# A nanobody against an actinomycete carrier domain

The target was a carrier domain-containing protein from Actinomycetes, possibly a single domain of it. Its site was a largely helical surface where acidic side chains lay among hydrophobic ones.

Target sequence: MTEAVADPRTEQEVRQTIREIVAEVAPEGTDDDVSSTMHLVDDLAFHSLSLLELAFTLEDEFDLPPIDEDIARSIVIVADVEQHVVDELAGRGELAAAQ

Starting nanobody: QVQLVESGGGLVQPGGSLRLSCVASGFSLDGIRKGMLGWFRQAPGKEREGLSLISLRRDGATSYSDSVKGRFTISRDNAKNTVYLQMNSLKPEDTAVYYCVARIKEDGRWYRYWGQGTQVTVSS

All structures were computed, and every verdict on binding came from a prediction of interface quality, not from measurement. Residues are numbered sequentially along each chain rather than by an antibody scheme. Each design mutated the best nanobody so far, called the template.

## The loops facing the acidic helix

The first design, G35S+R57L, changed two neighbours of target Asp60. Gly35 in CDR1 had hydrogen-bonded to it through the backbone, while Arg57 in CDR2 had formed a salt bridge with it and bonded to the target backbone at Glu59 and Leu64. The modelled interface deteriorated sharply. No reliable pose remained, and either mutation could have been responsible.

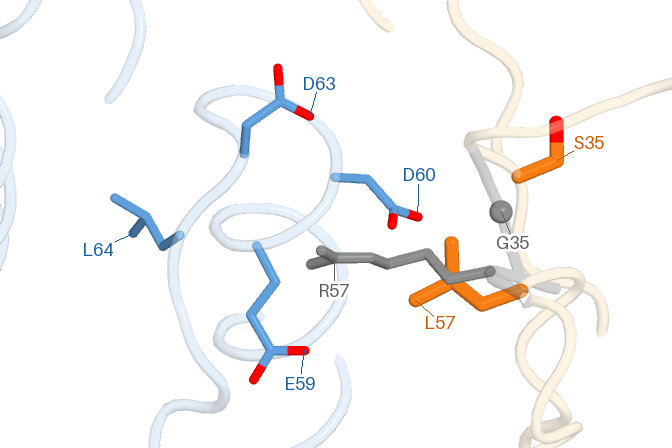
G35S+R57L near target Glu59, Asp60 and Leu64, with old side chains gray, new ones orange and target residues blue. These views use one predicted model apiece and draw its polar contacts as dashes; a bond that most other predictions lack is treated as absent in the text.

G35L+K105R altered the same glycine along with Lys105 in CDR3, the salt-bridge partner of target Glu61. The modelled interface deteriorated, and the nanobody could not be placed with confidence. Arginine preserved the charge, casting suspicion on the bulky leucine, but the two effects were not separated.

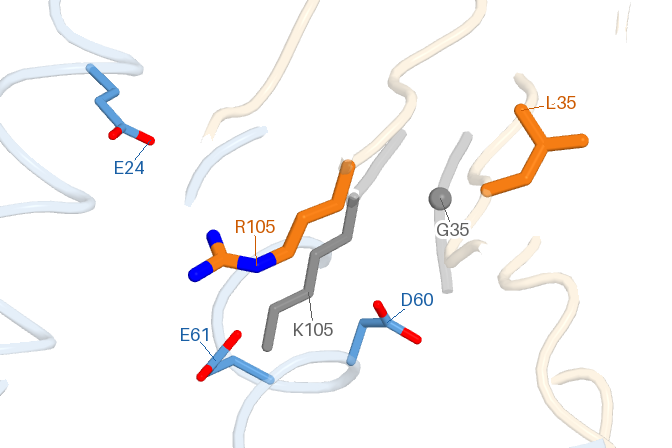
G35L+K105R beside target Glu24, Asp60 and Glu61.

R112V replaced a CDR3 arginine that had paired with target Glu53. This brought a deterioration in the modelled interface and left the pose uncertain. Losing a positive charge beside an acidic surface was a plausible cause.

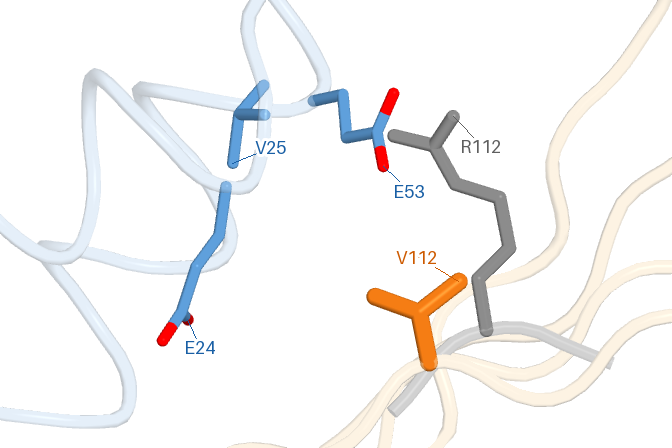
R112V with target Glu24, Val25 and Glu53.

K34N+K105N exchanged two lysines: Lys34 in CDR1, which had rested on target Asp60 and bonded to its backbone, and Lys105, which had paired with target Glu61. The modelled interface deteriorated severely, with no dependable pose. Short, neutral asparagines probably lacked the reach or charge needed at one or both positions.

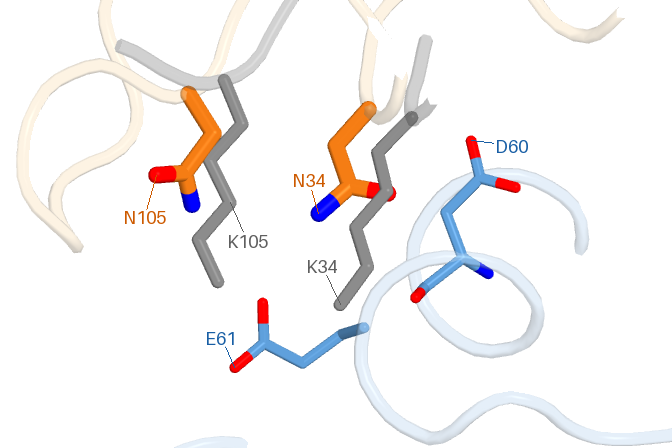
K34N+K105N near target Asp60 and Glu61.

## The centre, around target Glu53 and Thr57

M36G removed a CDR1 side chain that had lain across target Glu53, Phe56 and Thr57. A large deterioration of the modelled interface followed. New contacts could not be assigned, but glycine presumably left a gap and loosened the loop.

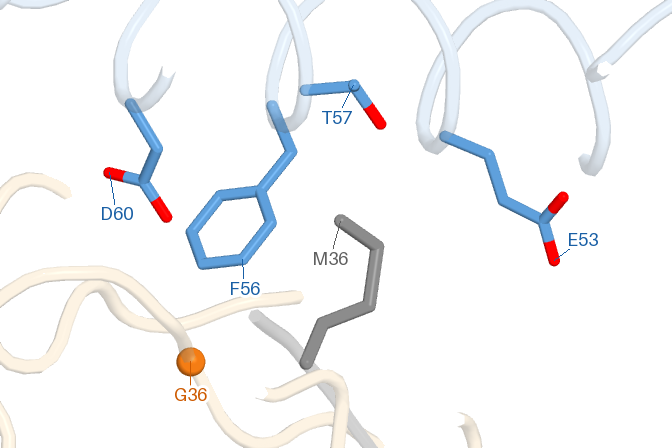
M36G facing target Glu53, Phe56 and Thr57.

R103V replaced a CDR3 arginine that had formed salt bridges with target Glu24 and Glu53 and a hydrogen bond with Thr57. The modelled interface improved, and this design became the template. Val103 simply packed against target Glu53, while binder Arg112 gained a hydrogen bond to the backbone of target Ala26. Salt bridges must repay the cost of stripping water from their charges, so a smaller nonpolar residue may have fitted here more cheaply.

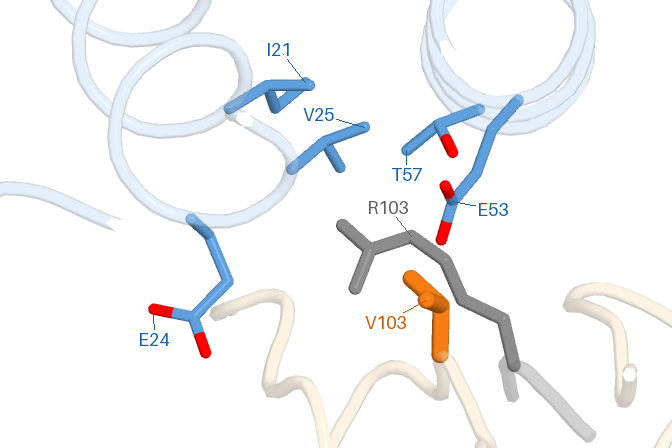
R103V among target Glu24, Glu53 and Thr57.

## The surfaces flanking the centre

G35N+W110R changed the glycine bonded to target Asp60 and CDR3's Trp110, which had covered target Ile21, Thr57, Asp60 and Glu61 and hydrogen-bonded to the last. The modelled interface deteriorated. In a shifted pose, Asn35 had no stable contact, Arg110 lay against target Val25 and paired with Glu24, and binder Lys34 traded its bonds to target Asp60 and Asp63 for one to Glu61. The new charge pairs apparently could not replace the original fit.

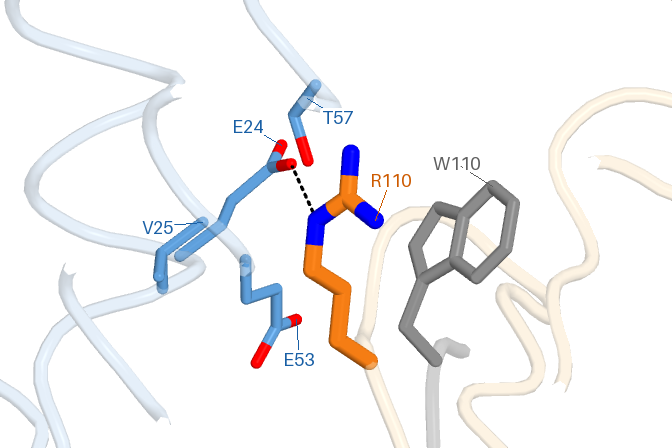
W110R near target Glu24 and Val25, with the old binder laid onto the new pose.

In R57Y+K105D, the outgoing residues had formed salt bridges with target Asp60 and Glu61, respectively. The modelled interface deteriorated greatly, and no trustworthy pose emerged. Two positive charges were gone and a negative one had been added, which probably suited this acidic patch poorly.

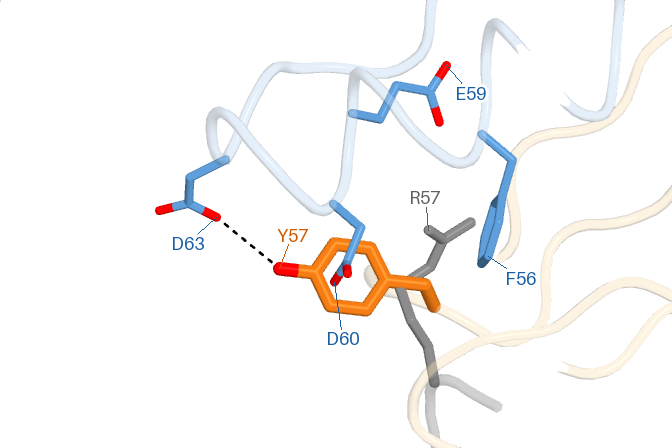
R57Y beside target Phe56, Glu59, Asp60 and Asp63.

L53I+W110P altered CDR2's Leu53, which had touched target Leu49 and Glu53, and the tryptophan spanning target Ile21 and Glu61. The result was a steep deterioration of the modelled interface, with the pose unresolved. Proline could supply neither the indole's broad surface nor its hydrogen bond, although isoleucine's different branching may also have contributed.

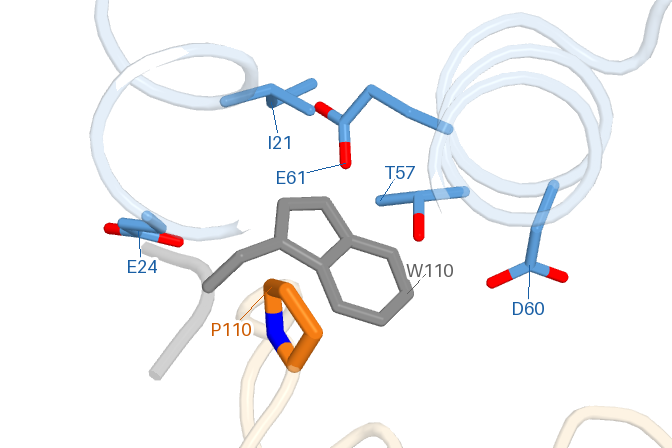
W110P with target Ile21, Thr57, Asp60 and Glu61.

R57L, now made alone, replaced the arginine that had packed and paired with target Asp60. The modelled interface deteriorated. Leu57 still touched that aspartate, and binder Arg58 picked up a salt bridge with target Glu59, but these seemed insufficient to offset the lost charge pair.

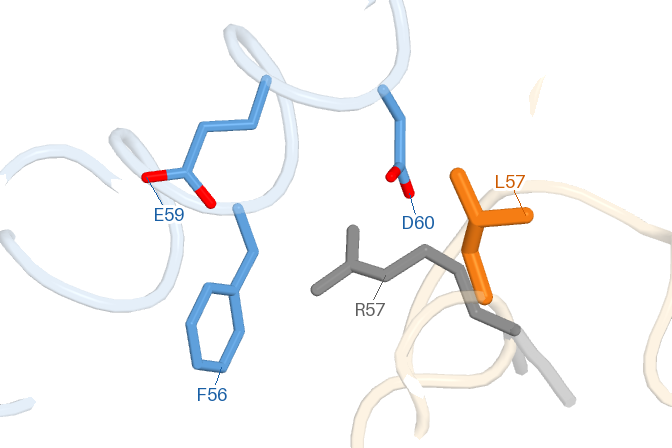
R57L near target Phe56, Glu59 and Asp60.

R112K changed an arginine that had paired with target Glu53, lain against Glu24 and Val25, and hydrogen-bonded along Glu24 to Ala26. With lysine the modelled interface improved, and the mutation joined R103V in the template. Lys112 kept the salt bridge and its own backbone bond to target Glu24, and now packed against Glu53. The backbone of binder Gly50 also bonded to target His47. Given the earlier valine result, positive charge appeared to matter more than arginine's extra hydrogen bonds.

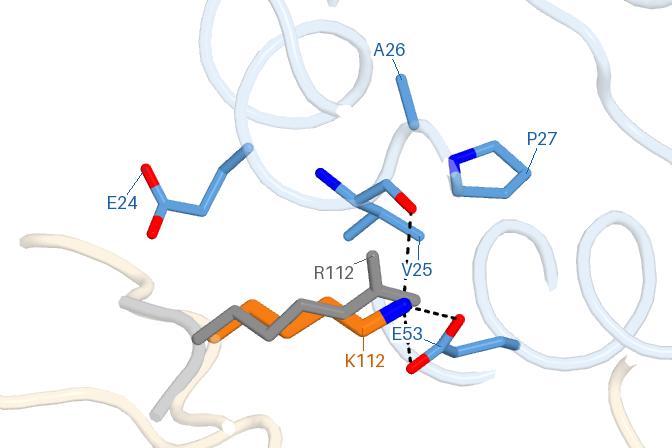
R112K alongside target Glu24, Val25, Ala26 and Glu53.

## CDR1 and CDR2 at target Phe56 and Asp60

G35A added just a methyl group to the glycine whose backbone had bonded to target Asp60. The modelled interface deteriorated drastically. Ala35 made no lasting contact, and losses elsewhere included binder Phe40's packing against target Glu53 and binder Gly50's bond to target His47. The position probably required glycine's small size or its unusual backbone freedom.

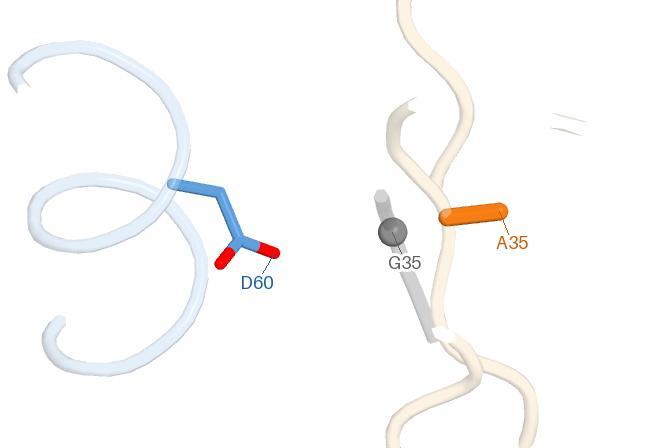
G35A beside target Asp60.

M36I+S55R replaced the methionine lying on target Glu53, Phe56 and Thr57, and a CDR2 serine that had no consistent partner. The modelled interface improved, so both mutations entered the template. Ile36 retained target Glu53 and Phe56, while Arg55 lay against that phenylalanine, bonded to its backbone and formed salt bridges with target Glu59 and Asp60. Binder Arg57 lost its bond to the backbone of target Glu59. Either the altered packing or the added contacts could have supplied the gain.

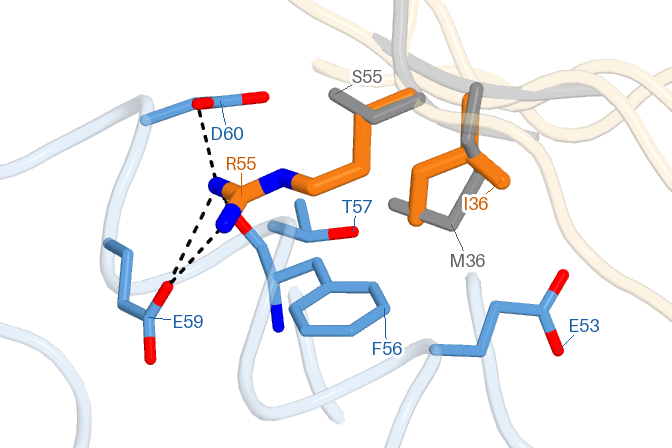
M36I+S55R with target Glu53, Phe56, Glu59 and Asp60.

## From the rim to the centre

R109H changed a CDR3 arginine that had only grazed target Glu20. The modelled interface was essentially unchanged, and the template was kept. Histidine made equally marginal contact, suggesting that this position contributed little.

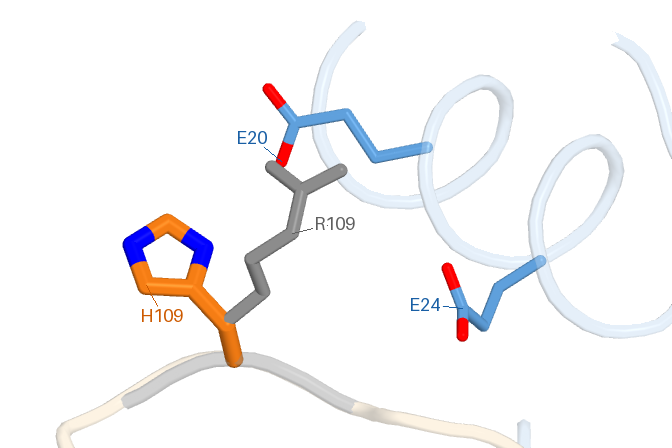
R109H near target Glu20 and Glu24.

R55P removed the recently added arginine, which had engaged target Phe56, Glu59 and Asp60. The modelled interface held about level, and Arg55 stayed in the template. Pro55 kept only the packing against target Phe56, while binder Ile36 reached target Thr57 and binder Glu47 and Arg48 touched target Glu28. The salt bridges were apparently either dispensable or offset by these contacts.

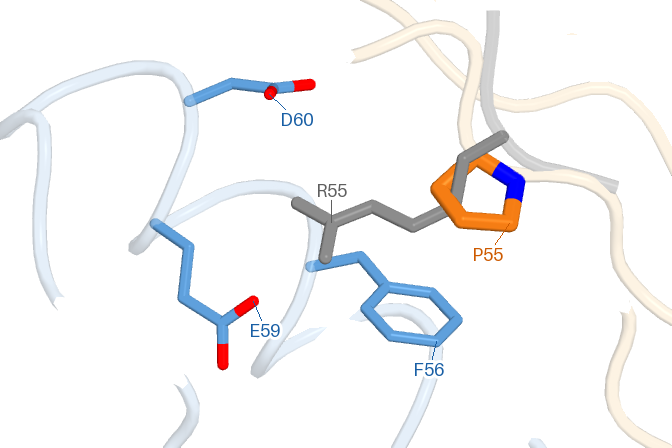
R55P facing target Phe56, Glu59 and Asp60.

V103L enlarged the valine resting on target Glu53. It made no appreciable difference to the modelled interface and was not adopted. Leucine also reached target Thr57, suggesting room for either nonpolar side chain.

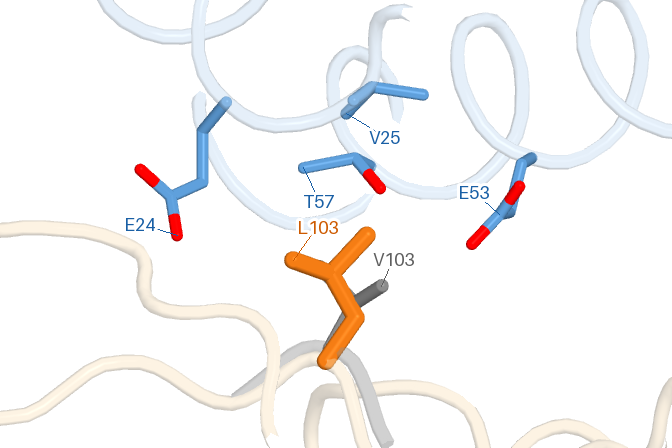
V103L among target Glu24, Val25, Glu53 and Thr57.

## The interface as a whole

The best design carried M36I+S55R+R103V+R112K. Its modelled interface had improved greatly over the start and was predicted with confidence.

Final nanobody: QVQLVESGGGLVQPGGSLRLSCVASGFSLDGIRKGILGWFRQAPGKEREGLSLIRLRRDGATSYSDSVKGRFTISRDNAKNTVYLQMNSLKPEDTAVYYCVAVIKEDGRWYKYWGQGTQVTVSS

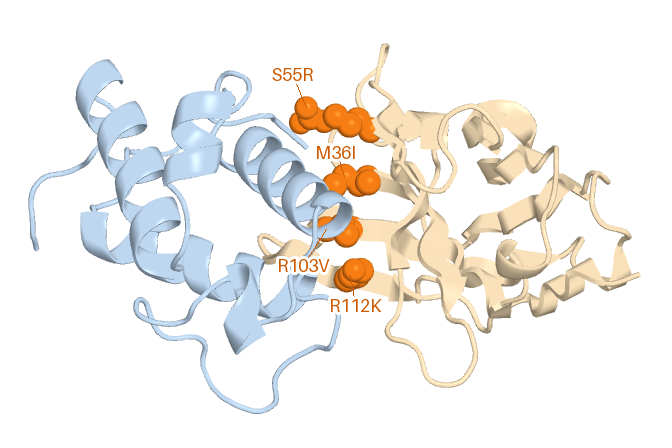
The final complex, with the target pale blue, the binder pale orange and side chains differing from the start as orange spheres.

The predictions favored a binder with nonpolar packing at the centre and positive charges around it. Binder Ile36, Phe40, Leu53 and Val103 together covered target Leu49, Leu52, Glu53 and Phe56, with valine or leucine preferred over arginine at binder position 103. Binder Lys34, Lys105 and Lys112 paired with target Asp63, Glu61 and Glu53, respectively, while binder Trp110 offered a broad aromatic surface and Gly35 a backbone bond to target Asp60. Evidence for binder positions 34, 53, 105 and 110 rested on contacts and paired mutations only. Positions 55 and 109 each tolerated the loss of arginine.

The predictions disfavored any side chain tried at binder position 35, removal of the side chain at 36, and nonpolar replacement of the charge at 112. The same held at 57, although that arginine was not among the final contacts. Even on this acidic target, positive charge was predicted to help only at particular positions.